The target was an RBR-type E3 ubiquitin transferase from the orchid Dendrobium, possibly only one domain of the full protein. Its binding site brought together helical, strand and loop residues, and the binder was a nanobody, numbered here sequentially along its chain. Everything said about binding, structures and outcomes alike, was computed rather than measured.

Target sequence: MSNLRTVDLHCGICVQDKPISDFIFINGCSHRYCSKCIGTYVSMKIRNNMAKIACPQPGCKDGSLEPELCKPVLARELFDRWSNALIKDKLYCPYKDCSALLITDIWKDKEGCPYCNRFFCFKCKSPWHPELTCEDFKKLGKNEIDMEDLMLMELAKRQGWKRCPFCRFYVEKVSGCLSLKCRCGHVFCYNCGTTMTEDHYCAACGH

Starting nanobody: EVQLVESGGGLVQAGGSLRLSCVASGITLGILATAWYRQPPGNERDWVATIGSVGTRYADSVKGRFTVSRDNAKNTLYLQMNSLEPEDTATYYCWDYGDQIWGQGTLVTVSS

Structure prediction before any mutation:
Amino acid sequence: MSNLRTVDLHCGICVQDKPISDFIFINGCSHRYCSKCIGTYVSMKIRNNMAKIACPQPGCKDGSLEPELCKPVLARELFDRWSNALIKDKLYCPYKDCSALLITDIWKDKEGCPYCNRFFCFKCKSPWHPELTCEDFKKLGKNEIDMEDLMLMELAKRQGWKRCPFCRFYVEKVSGCLSLKCRCGHVFCYNCGTTMTEDHYCAACGH
Amino acid sequence: EVQLVESGGGLVQAGGSLRLSCVASGITLGILATAWYRQPPGNERDWVATIGSVGTRYADSVKGRFTVSRDNAKNTLYLQMNSLEPEDTATYYCWDYGDQIWGQGTLVTVSS
């Protein structure tokens, strides 16, 4: 009706009354907040790598936000990151009782899930496995590594032994030099495992 | 660890005052609103007060008696409760809209 006045609504986040046209109404529930507050809220969740963004209302379990609803209030970079996480390269928390959809930060090997607060390995998308390579952890989960192998791995860690990247035998560091020579003939960096030249300098570590 | 920890609850006679604190760790208060809720015995949580980036708002039942404030340098939310009534008896929780987390609660008992 052309004579109806726009009704002001209260935004529970910024604690202001604003015209109804300034509000975003959340899908799946009856809650709404002003566009500025939704923009801030959603931006914070995206920067915290949360792809599934719930209604801000305490106790609301039915409401959710999605990119198209929030497009006018998001920076283009955040909108693209969120949209891509929902559509193209889905990443789920590897803990079965969580399984939350995440936005990834490709600069990290160890990721904390913002939903369950547990760490996981970004490289292999499995529970965090300190002291193990992704390959060895996978073999353990498939019963391809027995308890004796795990005990050897722990002993090697305590003794500072490193596994040859070529033949996988453990090599003891018997001097202060960072280059290790395996009995198989392969030479590698004690610190990072990169194949080395004979000059005792690891370009990958800068040592 | 991300958490909110309430404190300052206790037993107080009607007409008395208490000041509750909610200390945040692992998160920063003040980016979005932070609020106080309370859960009376045998009831659901009721909204008490909100402090946003611009202003404050109170439930009608506490207006004029309670004051919410925030110290961003200490990452702490406060609730000053004056002229307490037995109906104010509840476990008081803080809520952060940004990270959508609750504190563990602090019990306030107001005796007549």

On the target, Thr40, Tyr41, Met44 and Lys45 formed a helical face, loops presented Ile13, Pro56 and Pro58, and strands supplied His10, Val15 and Gln16. The nanobody initially met the helix and Ile13 with CDR1, the strands with CDR2, and the prolines, Tyr41 and Lys45 with CDR3. Its framework residues Tyr37 and Trp102 also rested on Pro58. Each round of swaps was compared with the working design, the best one up to that point.

The first round made L32A in CDR1 and Q100R in CDR3, and predicted binding became far worse. Leu32 had nestled among the target's Ile13, Thr40, Tyr41 and Met44, while Gln100 had hydrogen-bonded to Tyr41, Lys45 and the backbone of Cys55. The variant could not be placed reliably on the target. Alanine removed much of a hydrophobic side chain and arginine added positive charge near Lys45, so either could have been responsible.

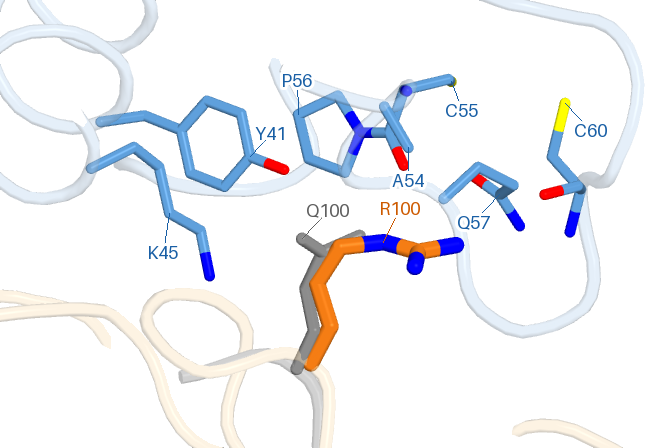
Q100R laid onto the earlier design's pose near the target's Tyr41 and Lys45, with the old side chain gray, the new one orange and target residues blue. The close-ups each come from a single predicted structure, whose polar contacts are dashed; the text follows the consensus of the predictions, so the two can differ.

Set against the working design, I31A in CDR1 with Q100M was predicted to bind worse. Ala31 still reached the target's Met44, as isoleucine had. Met100 lay against Tyr41, Lys45 and Pro56 but made none of glutamine's hydrogen bonds. Nonpolar contact may have been a poor exchange for those bonds, though the smaller residue at 31 could also have contributed.

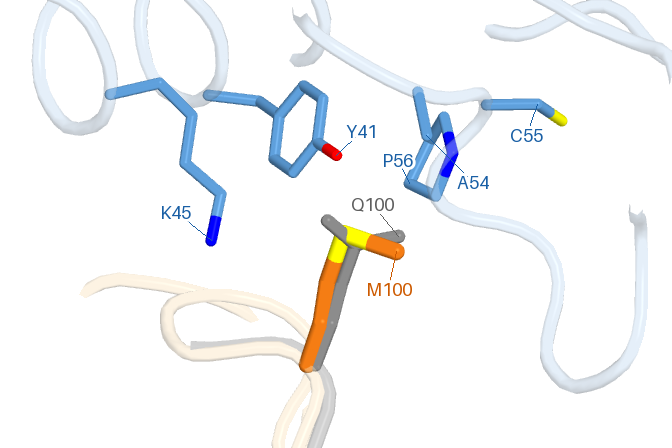
Q100M beside the target's Tyr41, Lys45 and Pro56.

With Q100W installed alone, the nanobody was predicted to be a far inferior binder. No dependable pose emerged to replace the one in which glutamine had linked the target's Tyr41, Lys45 and Cys55. The likely reading was that this partly polar niche could not accommodate a large, rigid indole ring.

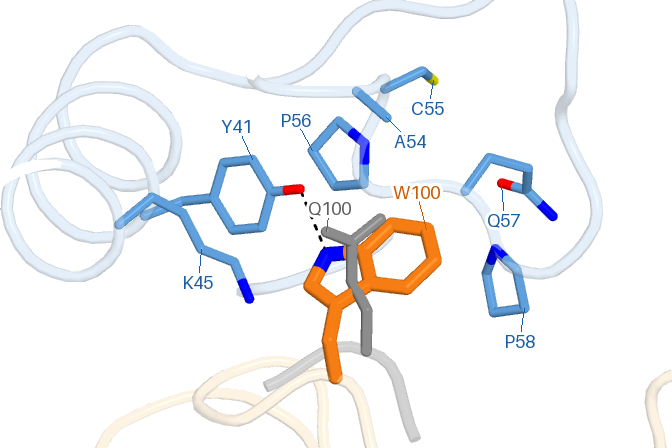
Q100W with the target's Tyr41, Lys45 and the stretch from Ala54 to Pro58.

When it came to G52K in CDR2 and Y97M in CDR3, predicted binding fell sharply. Gly52 had only grazed the target's Ile13 and Val15, whereas Tyr97 had spread across Ile13, Pro56 and Pro58. The modelled complex became too uncertain to read. Lysine may have crowded a close approach, or flexible methionine may have failed to replace the flat face that an aromatic ring offers to proline.

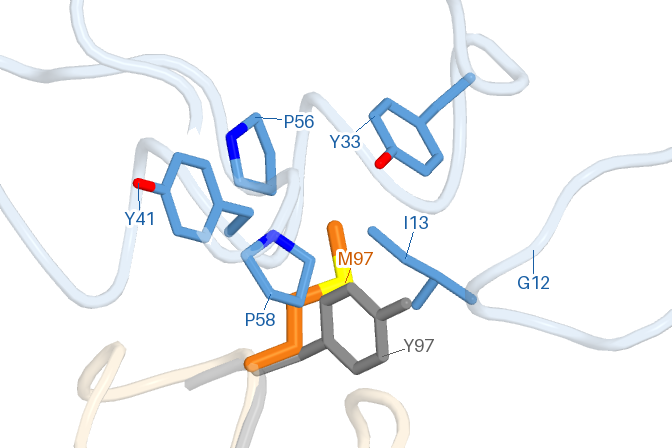
Y97M laid onto the earlier design's pose, among the target's Ile13, Pro56 and Pro58.

The pair L32K and Q100Y also compared very poorly with the working design in the prediction, and gave no trustworthy pose. Lysine put a charge where leucine had covered the target's Ile13 and the largely nonpolar helix surface. Tyrosine brought another bulky ring to glutamine's place beside Lys45. Both were plausible liabilities, and the round could not separate them.

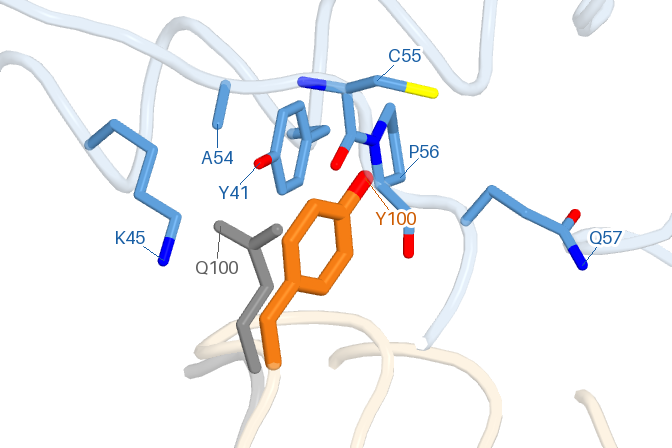
Q100Y laid onto the earlier design's pose, next to the target's Tyr41, Lys45 and Pro56.

Carrying G98W and D99N in CDR3, the nanobody was expected to be a much weaker binder. The backbone of Gly98 had hydrogen-bonded to the target's Lys45. Trp98 lost that bond and leaned on Thr40 and Met44, while the binder's Ile31 and Leu32 both lost contact with Met44. Asn99, like the aspartate before it, hardly reached Lys45. The tryptophan appeared to compete with CDR1 for the same surface, although the loss of negative charge at 99 may have mattered too.

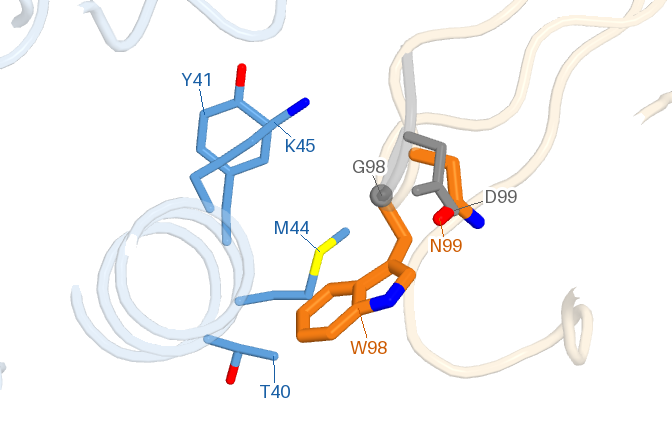
G98W and D99N by the target's Thr40, Tyr41, Met44 and Lys45.

For T50E and G52F, both in CDR2, predicted binding was again far worse. Thr50 had rested on the target's Val15, with Gly52 skimming the surface nearby, and the variant found no convincing placement. A carboxylate would be a poor partner for valine, and a phenyl ring needs room that glycine does not, so either swap might have pushed the loop away.

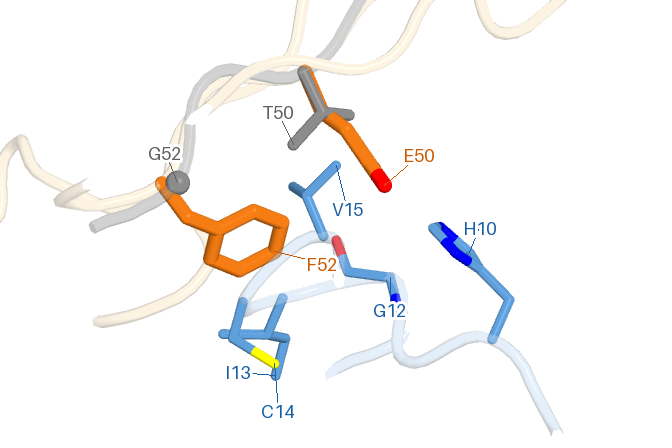
G52F and T50E laid onto the earlier design's pose, facing the target's Ile13, Cys14 and Val15.

Relative to the working design, T50G with R57I in CDR2 came out far worse in the prediction. Thr50 and Arg57 had both touched the target's Val15, and Arg57 had also packed against His10 and hydrogen-bonded to it. With no credible pose to inspect, one could only infer that removing the threonine side chain, shortening the arginine's reach, or both had left this strand surface poorly covered.

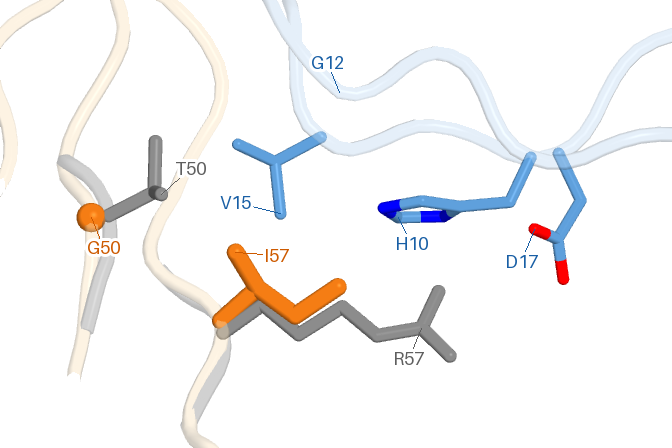
R57I and T50G laid onto the earlier design's pose, near the target's His10 and Val15.

Once Y97K was installed by itself, the nanobody was predicted to be a far poorer binder, and its position on the target became uncertain. Tyrosine had covered the target's Ile13, Pro56 and Pro58, none of which could compensate a charged amine. This single swap suggested that the ring on that nonpolar patch was a mainstay of the interface.

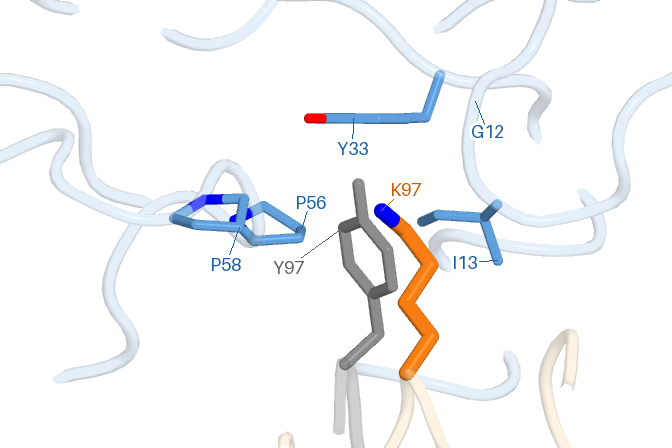
Y97K amid the target's Ile13, Tyr33, Pro56 and Pro58.

As for L32T with D99N, predicted binding dropped steeply and no reliable pose remained. Threonine is shorter and more polar than the leucine that had bridged the target's Ile13 and helix, and asparagine removed a negative charge at the fringe of Lys45. Alanine, lysine and threonine at 32 had now all appeared in much poorer designs, hinting at a need for hydrophobic bulk, but each had come with a second swap.

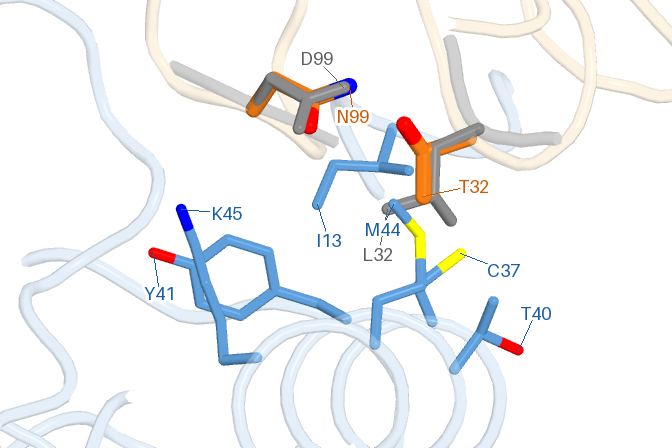
L32T and D99N with the target's Ile13, Thr40, Tyr41, Met44 and Lys45.

Compared with the working design, V54G in CDR2 with D99E was predicted to bind better. Val54 had leaned on the target's Gln16, whereas Gly54 formed a main-chain hydrogen bond with the backbone of Cys14. Glu99 kept the negative charge and only brushed Lys45, and the binder's Gln100 lost its bond to that lysine. Glycine's flexibility may have let CDR2 settle against the target backbone, though neither swap was tested alone. Both passed into the working design.

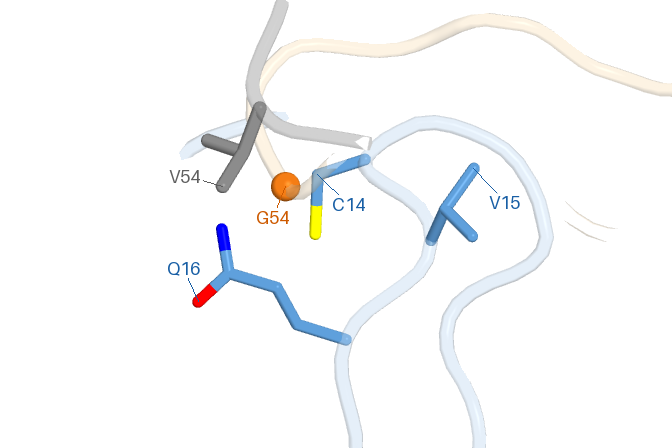
V54G alongside the target's Cys14, Val15 and Gln16.

With A33G added in CDR1, the nanobody was predicted to be a superior binder. Ala33 had pressed on the target's Ile13, which glycine scarcely touched. In exchange, the binder's Leu32 reached the target's Cys37, and its Ser53 gained a backbone-to-backbone hydrogen bond with Cys14. Removing a methyl group apparently allowed the neighbouring loops to seat more closely, and the swap was kept.

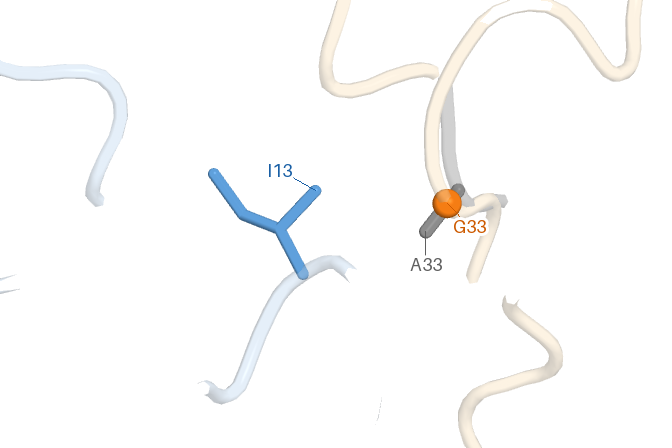
A33G opposite the target's Ile13.

When S53R in CDR2 was combined with Y97W, predicted binding stayed about where it was. Arg53 kept the backbone bond to the target's Cys14, but gave up serine's hydrogen bond to Gln16 and sat near the like charge of Lys36. Trp97 retained tyrosine's partners and added the target's Tyr33 and Gln57. Elsewhere on the binder, Tyr37 left Pro58, Gly98 lost its bond to Lys45, and Gln100 exchanged its bond to Tyr41 for contact with Pro56 and a bond to that residue's backbone. Gains and losses seemed to cancel, suggesting that a larger aromatic was tolerable at 97. Neither swap was retained.

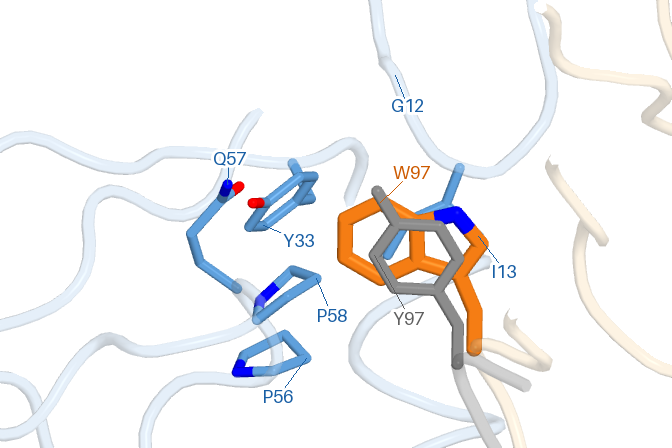
Y97W among the target's Ile13, Tyr33, Pro56, Gln57 and Pro58.

Against the working design, R57E with Y97E was predicted to be far worse, with no well-defined pose. One swap reversed the charge of the residue bonded to the target's His10, and the other put a carboxylate on Ile13 and the prolines. The result was consistent with that patch rejecting charge of either sign, but the change at 57 may have shared the blame.

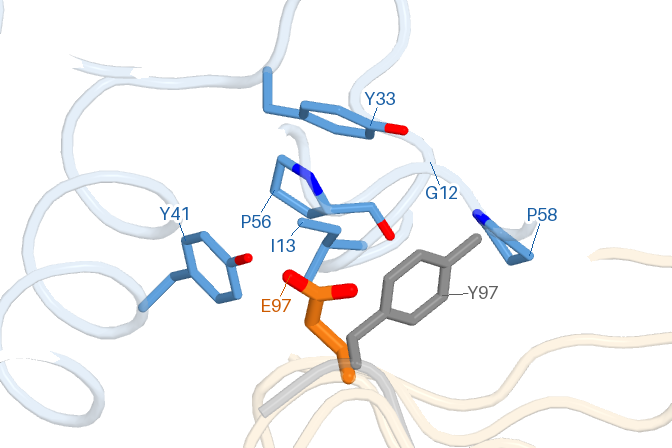
Y97E laid onto the earlier design's pose, near the target's Ile13, Pro56 and Pro58.

Bearing G52S and G54E, the nanobody was expected to be a roughly equivalent binder. Where Gly52 had made only glancing contact, Ser52 packed against the target's Cys14 and hydrogen-bonded to its backbone. Glu54 traded glycine's bond to Cys14 for contact and a backbone hydrogen bond with Gln16, plus a salt bridge to Lys36. The binder's Arg57 regained contact with Val15, but its Ser53 lost the bonds to Cys14 and Gln16. One polar network had apparently replaced another of similar worth, and the working design was unchanged.

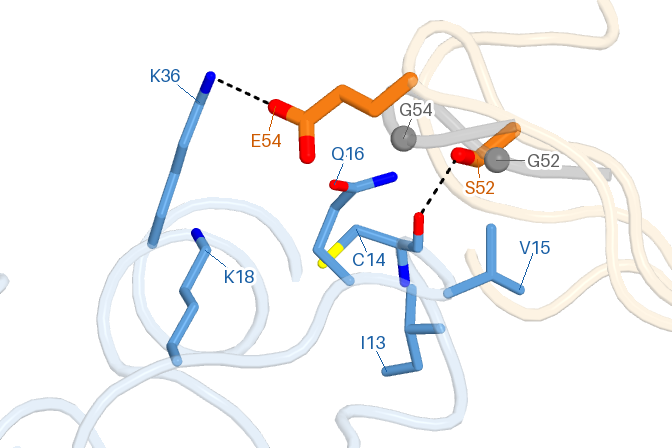
G54E and G52S by the target's Cys14, Gln16 and Lys36.

When it came to L32I with Q100S, predicted binding improved. Ile32 kept the target's Ile13, Thr40 and Tyr41 but released Cys37 and Met44, and the binder's Glu99 now packed on Met44. Ser100 gave up glutamine's packing and its bonds to Tyr41 and Cys55, and hydrogen-bonded to Lys45 instead. Glutamine's particular bonds were therefore dispensable in this setting. A small polar residue may have let CDR3 fit the helix better while isoleucine preserved the hydrophobic contact, but the credit could not be divided. Both swaps were kept.

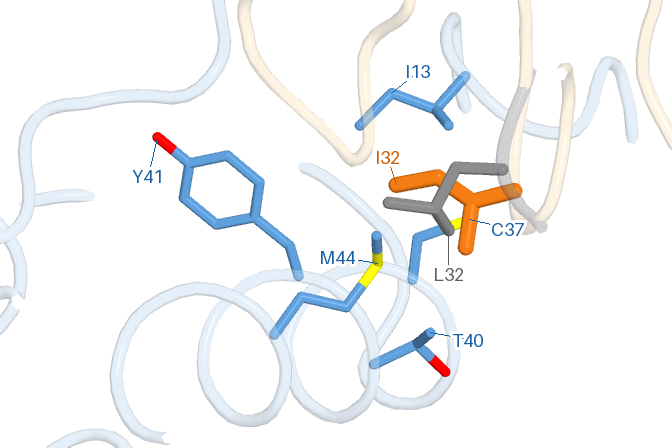
L32I with the target's Ile13, Cys37, Thr40, Tyr41 and Met44.

The best design overall thus carried L32I, A33G, V54G, D99E and Q100S. It was predicted to bind far better than the starting nanobody, and its interface was modelled with confidence.

Final nanobody: EVQLVESGGGLVQAGGSLRLSCVASGITLGIIGTAWYRQPPGNERDWVATIGSGGTRYADSVKGRFTVSRDNAKNTLYLQMNSLEPEDTATYYCWDYGESIWGQGTLVTVSS

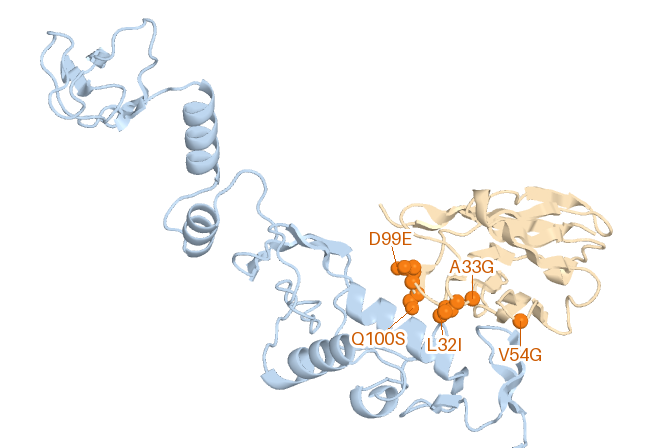
The whole final complex, with the target pale blue, the binder pale orange and the side chains that differ from the start shown as orange spheres.

The predictions favored a binder that covered this target's nonpolar surface with well-fitted side chains. That meant tyrosine or possibly tryptophan at 97 over the target's Ile13, Pro56 and Pro58, with the binder's Tyr37, Trp95 and Trp102 gathered around Pro58. It also meant leucine or isoleucine at 32 against Ile13 and the helix, and Ile31 on Met44. Around this core, the favored designs had glycine at 33 and a CDR2 able to hydrogen-bond with the backbone of Cys14, as Ser53 and Gly54 did, while Thr50 and Arg57 covered Val15 and His10. Near the target's Lys45, they had glycine at 98, an acidic residue at 99 and a modest polar side chain such as serine at 100.

The clearest things to avoid were lysine at 97 and tryptophan at 100, each predicted to be very damaging on its own. Paired swaps also argued, less directly, against small or polar residues at 32, bulk at 52 or 98, large side chains generally at 100, and disturbing Thr50 or Arg57.